Reading edits to a minibinder against a CARDB domain-containing protein

The target is a CARDB domain-containing protein from Haloferacaceae.

Target sequence: MNRREYLATFSASVTGLTILSGTSKAASDAAGSLHLEELPDDRQTLGDEAKVKVEVKNEGDSSNRMYVGYSVTDPDGDYLDNGKTTDKATEYLSSGDTQIMTLEWTVTEDASPGEYGFIVKLWDNRENNNGPDESMQDELDTIDRTDETVFKVVK

Starting binder sequence: QEKNLSPRERELMAKHEQMGIRALQRFRRNAERAMAEGTPEAYAKSKQAYERHRNRLAKALARYGSPVFAVLIAELDAAYLEVVASQ

Backbone model:
Amino acid sequence: MNRREYLATFSASVTGLTILSGTSKAASDAAGSLHLEELPDDRQTLGDEAKVKVEVKNEGDSSNRMYVGYSVTDPDGDYLDNGKTTDKATEYLSSGDTQIMTLEWTVTEDASPGEYGFIVKLWDNRENNNGPDESMQDELDTIDRTDETVFKVVK
Amino acid sequence: QEKNLSPRERELMAKHEQMGIRALQRFRRNAERAMAEGTPEAYAKSKQAYERHRNRLAKALARYGSPVFAVLIAELDAAYLEVVASQ
């Protein structure tokens, strides 16, 4: 369903919703992009690491350090928390420079067998970001494969 | 009204709109399964998914202002009320 189709079909129960003026900060001048370089192996077992490689590019005009978050989606489509993944800050990149980064999720005993997807997000890594900042204002790009089977966890 | 967005921000907004639409569809399917299973564990999982999706949609609404996010929140809330009522 696309944006126009969705708006055309919205229910009467949403007609009273007010789009709140958010407390959102001005958008960061930082800009960046993600390009997928490598997918994990299609079969994973206990103790394996489902690795994704991405190329991060500084699309901004100034040197910047960005932050890359990685999550997998389980067979029910639920996101697994970043506490089981390796998130990483980039180096300081000059404008137009790139960096290849490997992101990892380790298969633990709690992992359900079945079909998994993933999502990668790129954030501006401002001075106060020590990890994923849930602020949407800092998000610069995303790769969303959460509706796909990228790999399988087997017992 | 939508906020004044750069071309990159509009592209990212569109990605989040599609992510939200797919998340709602998965939530509805998973909610039906949780209600059919009927266990406390299944209900707890459904609640956690609801809270995660709602939080992400609220943040997207605050950043982008697209009415698509408001509609998705309302539909997600309605779907979750069915789960609560089944407990």

Every structure and binding outcome here comes from a model, and none has been measured.

What does K15Q do to the starting design? In the binder's first helix, K15 forms a salt bridge with target D141, rests against target T142 and hydrogen bonds to its backbone.

Prediction: The effect is strongly negative, and the start remains the current lead. The model cannot place this design reliably. Glutamine can still donate hydrogen bonds, so the lost charge is the likely cause.

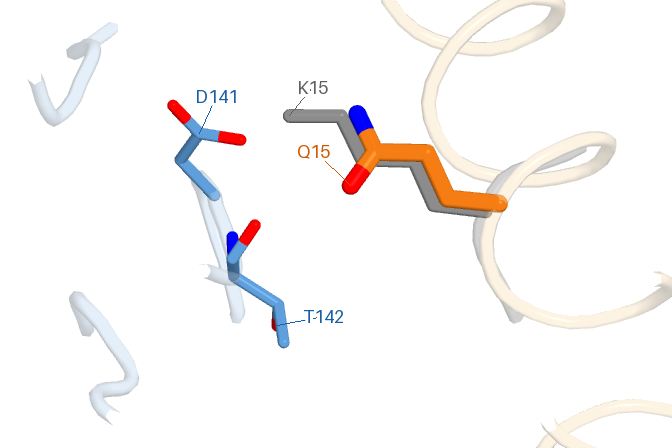
K15Q beside target D141 and T142, with the old side chain gray, the new one orange and target residues blue. Here and below, any dashes link polar atoms that lie close in one sampled model; the discussion ignores those that don't recur across predictions.

How do R33K and A70R fare together? Binder R33 pairs with target D76, while A70, in the third helix, touches target L17.

Prediction: The pair is computed to be unfavorable and is dropped. No dependable binding arrangement emerges. Lysine may reach the aspartate less well, or arginine may be too large and polar beside the leucine.

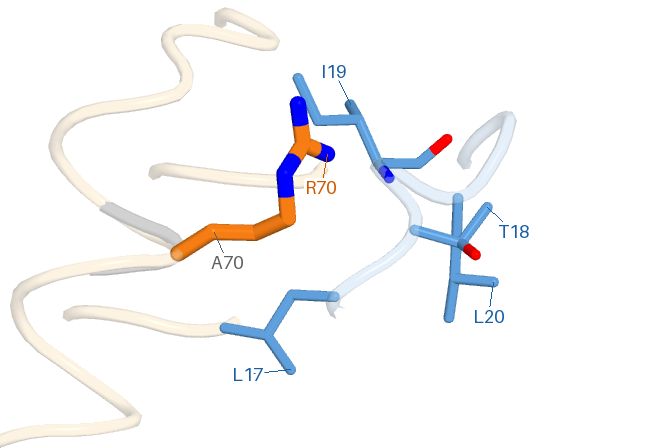
A70R, laid onto the earlier design's pose, near target L17, T18, I19 and L20.

What follows from H16K with K59L? Binder H16 lies against target M136 and E139 and hydrogen bonds to the latter. Binder K59, in the second helix, also touches M136.

Prediction: This design is far less likely to bind, by the model, and is set aside. Its placement is uncertain. Flexible lysine may fail to reproduce the histidine ring's fit, though neither edit is tested alone.

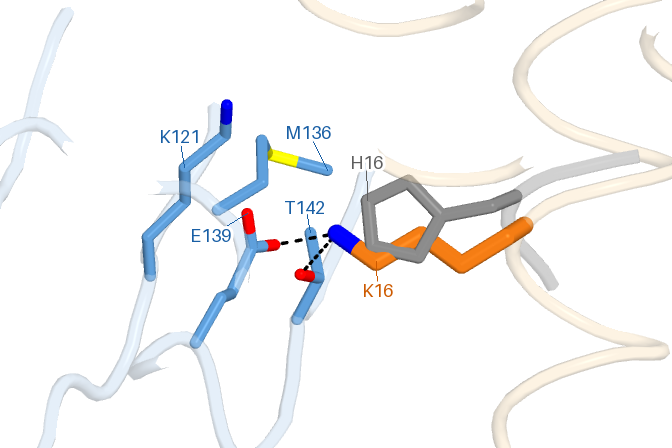
H16K with target K121, M136, E139 and T142.

What about L12R and R26L, both in the first helix? Binder L12 nestles against target E139, L140 and D141, whereas R26 only grazes target G77, T146 and D147.

Prediction: The edits are predicted to destabilize the complex greatly and are not kept. The model settles on no arrangement. Despite the nearby acids, position 12 may need nonpolar packing, and losing the charge at 26 could also matter.

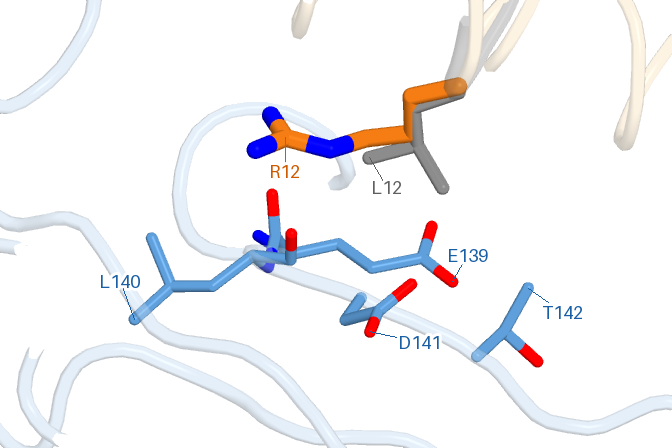
L12R, laid onto the earlier design's pose, beside target E139, L140, D141 and T142.

What if K59L is paired with Y64F? In the second helix, K59 leans on target M136, and Y64 just brushes it.

Prediction: The effect is strongly positive, and this design becomes the current lead. The binder shifts, with L59 against M136 and F64 still at its fringe. Less polar side chains plausibly suit the methionine, though the credit cannot be divided. The result also points to H16K as the likelier problem in the earlier pair.

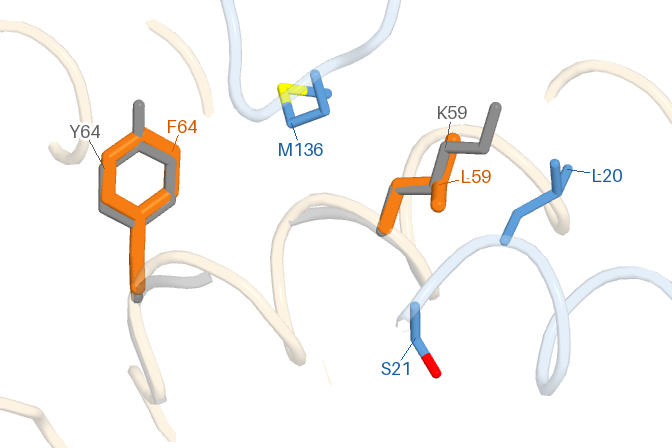
K59L and Y64F near target L20, S21 and M136, with the old binder laid onto the new pose.

How does the current lead respond to R8S? Early in the first helix, R8 lies against target E59 and forms a salt bridge with it.

Prediction: The design is less likely to bind, by the model, so R8 stays. Serine makes no lasting contact, probably because it is too short and has no charge to offer the glutamate.

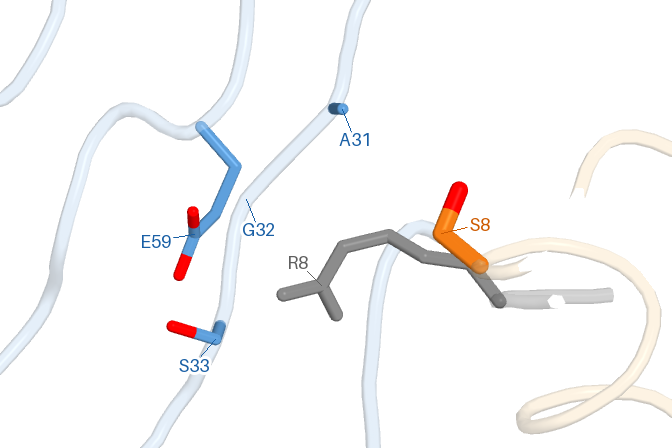
R8S with target A31, G32, S33 and E59.

What do two tyrosines, R22Y and L59Y, bring? Midway along the first helix, R22 forms salt bridges with target D144 and D147. Binder L59 sits against target M136.

Prediction: The combination is computed to be highly unfavorable, and the current lead stands. No reliable complex is modelled. Tyrosine cannot replace a positive charge between two aspartates, and it may also be too bulky at 59.

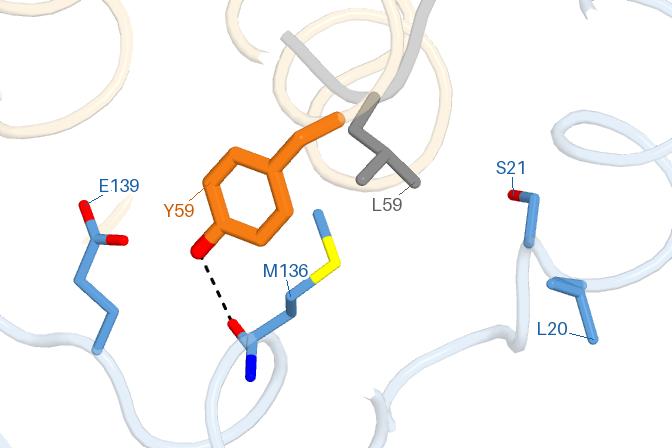
L59Y near target L20, S21, M136 and E139.

Where do A23G and R56E take the design? In the first helix, A23 has no regular partner. In the second, R56 now sits near another positive charge, target K121.

Prediction: These edits are predicted to stabilize the complex, and both join the current lead. G23 lightly touches target D147, and E56 skims target Y79 and M136. Relief of charge repulsion is a reasonable explanation, although E56 forms no salt bridge and the glycine may contribute.

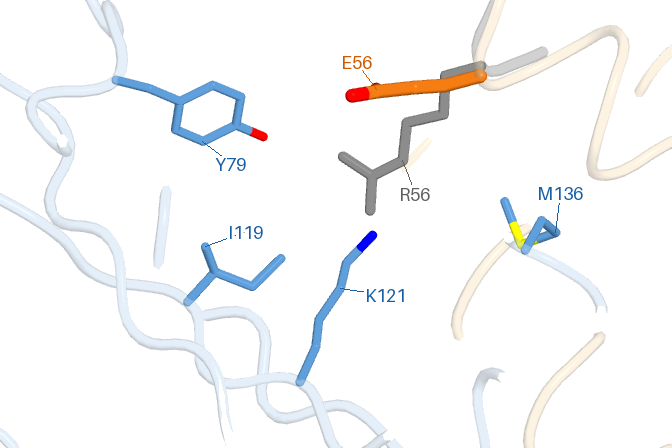
R56E among target Y79, I119, K121 and M136.

What happens with A49R? This alanine in the binder's second helix makes no consistent contact with the target.

Prediction: The effect is positive, and R49 is carried forward. It forms salt bridges with target D76 and D78, while the binder shifts and its K45 gives up a bridge to D76. The long, positive side chain appears to reach an acidic loop that alanine cannot, outweighing that loss.

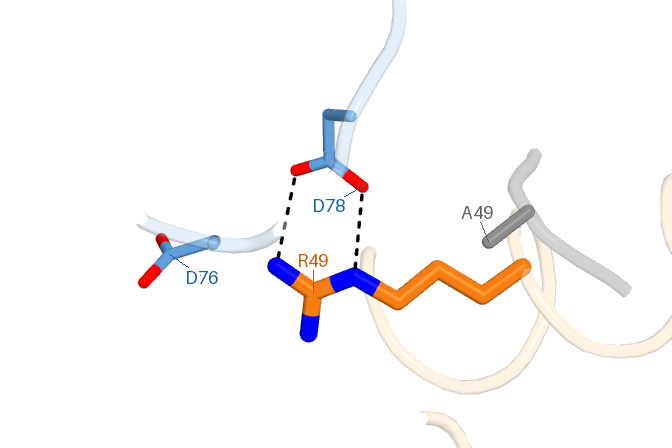
A49R beside target D76 and D78.

How do G65P and P67S play out? Binder G65 lies in the loop before the third helix and P67 in that helix, and neither engages the target.

Prediction: The computed effect is about neutral, so the current lead is retained. The binder moves, but neither new residue finds a partner, suggesting that this turn contributes little to the interface.

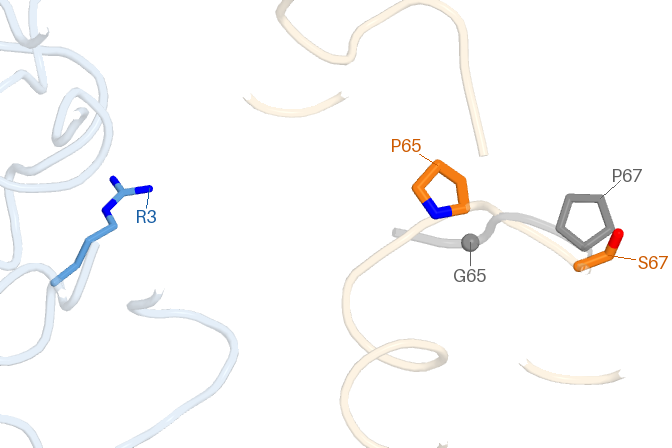
G65P and P67S with target R3.

What comes of H16S with R22I? Binder H16 touches target M136 and hydrogen bonds to target E139, while R22 pairs with target D144 and rests on D147.

Prediction: By the model, this design is far less likely to bind, and it is discarded. It has no trustworthy placement. Serine is probably too short to stand in for histidine, and isoleucine cannot form a salt bridge. Either loss could dominate.

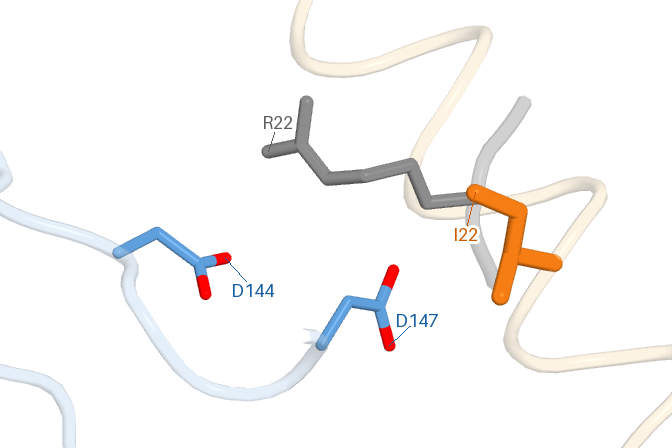
R22I beside target D144 and D147.

What is the effect of E2Q? E2 lies in the binder's opening loop, with no lasting hold on the target.

Prediction: The design is about as likely to bind as before, by the model, and the edit is left out. The binder shifts, but Q2 is also unengaged, so this charge seems to matter little.

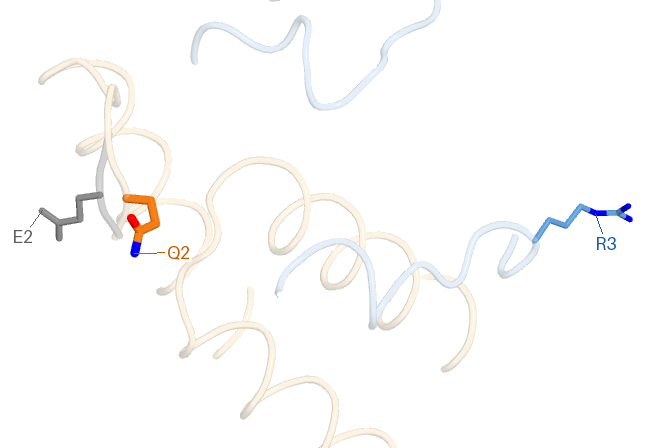
E2Q with target R3.

And Q1K together with L61Q? Binder Q1 begins the chain and L61 is in the second helix. Neither keeps contact with the target in the current lead.

Prediction: Predicted stability is essentially unchanged, and neither edit is adopted. The binder repositions without either new residue gaining a partner. L61 touches target I19 in the starting design, but that contact appears dispensable here.

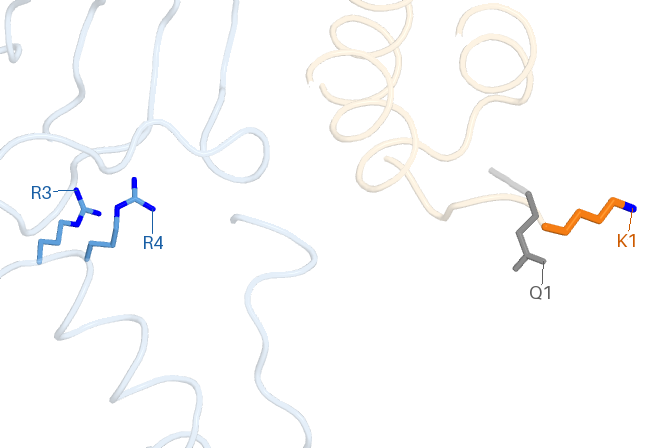
Q1K with target R3 and R4.

What happens when R8S and R33K are combined? Binder R8 forms a salt bridge with target E59, and R33 forms one with target D76.

Prediction: The pair is computed to be roughly neutral, and the current lead stays. The binder shifts, S8 loses contact and K33 only brushes D76. Since R8S alone is unfavorable in an earlier lead, the edits adopted since may cushion the loss, but the contacts do not settle this.

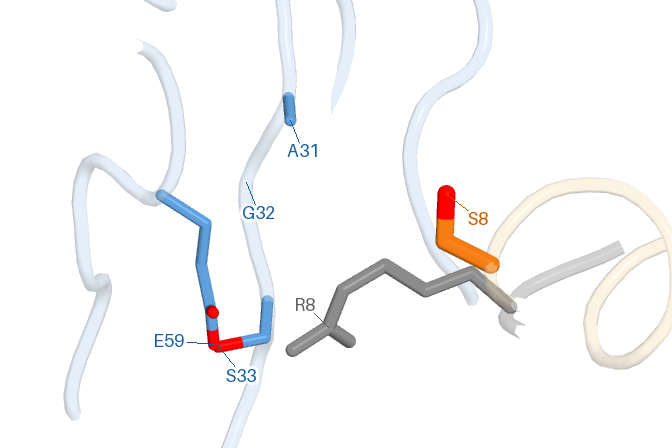
R8S near target A31, G32, S33 and E59.

How does L12F fare alongside R33V? Binder L12 fits against target E139, L140 and D141, and R33 pairs with target D76.

Prediction: The edits are predicted to destabilize the complex and are dropped. F12 keeps the same neighbors, V33 has none, and a shift brings binder M19 against target T142. Removing the positive charge at 33 is a plausible cause, though the larger ring at 12 may share the blame.

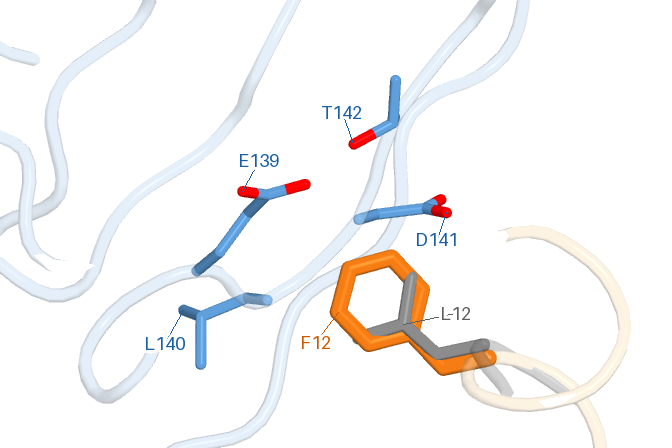
L12F beside target E139, L140, D141 and T142.

What do Q25E and R52N do? In the first helix, Q25 has no persistent partner, while R52, in the second, lies against target Y79.

Prediction: The effect is close to neutral, and the current lead is kept. The binder shifts and neither new residue holds a contact, which suggests that the packing against Y79 adds little.

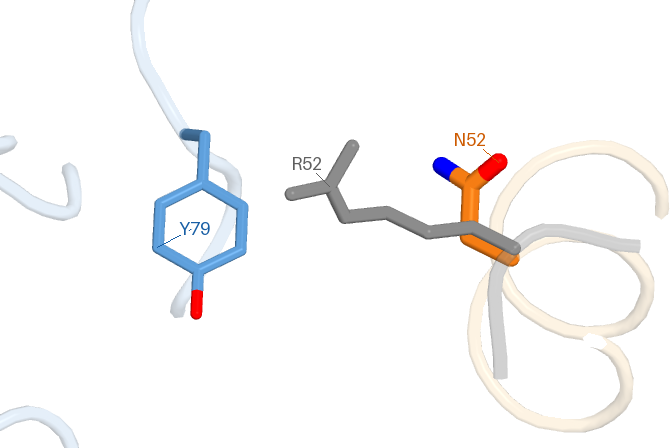
R52N beside target Y79.

The best design overall carries A23G, A49R, R56E, K59L and Y64F. By the model, it is far more likely to bind than the start, and its interface is predicted with confidence.

Final binder sequence: QEKNLSPRERELMAKHEQMGIRGLQRFRRNAERAMAEGTPEAYAKSKQRYERHRNELALALARFGSPVFAVLIAELDAAYLEVVASQ

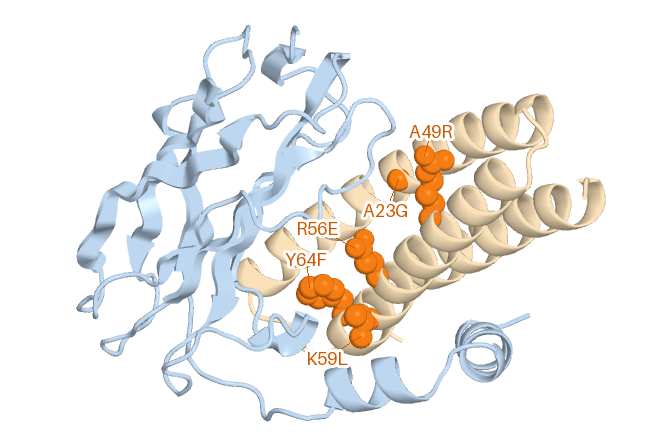
The whole final complex, with the target pale blue, the binder pale orange and side chains that differ from the start as orange spheres.

The predictions favor a binder that meets this target's acidic residues with long, positive side chains from its first two helices. The clearest cases are K15, opposite target D141, and R49, opposite target D76 and D78. Binder R22 and R26 pair with target D144 and D147 and look worth keeping, though each is changed only alongside another edit. Binder N30, R33 and K45 add polar contacts at the target's D76 and D78 loop, and binder R63 hydrogen bonds to the backbone of target M136 and E139. The value of binder R8 depends on the rest of the design, and lysine at 33 is tolerated in one setting.

Among these charges, the predictions favor close packing: leucine at binder position 12 against target E139 to D141, histidine at 16 between target M136 and E139, and leucine at 59 with phenylalanine at 64 near target M136. They argue against neutralizing the central positive charges, and they caution, on the evidence of paired edits, against long positive side chains at 12 or 16, tyrosine at 59, and arginine at 56 beside target K121. Edits at the binder's first two residues and around the turn into its third helix make little predicted difference.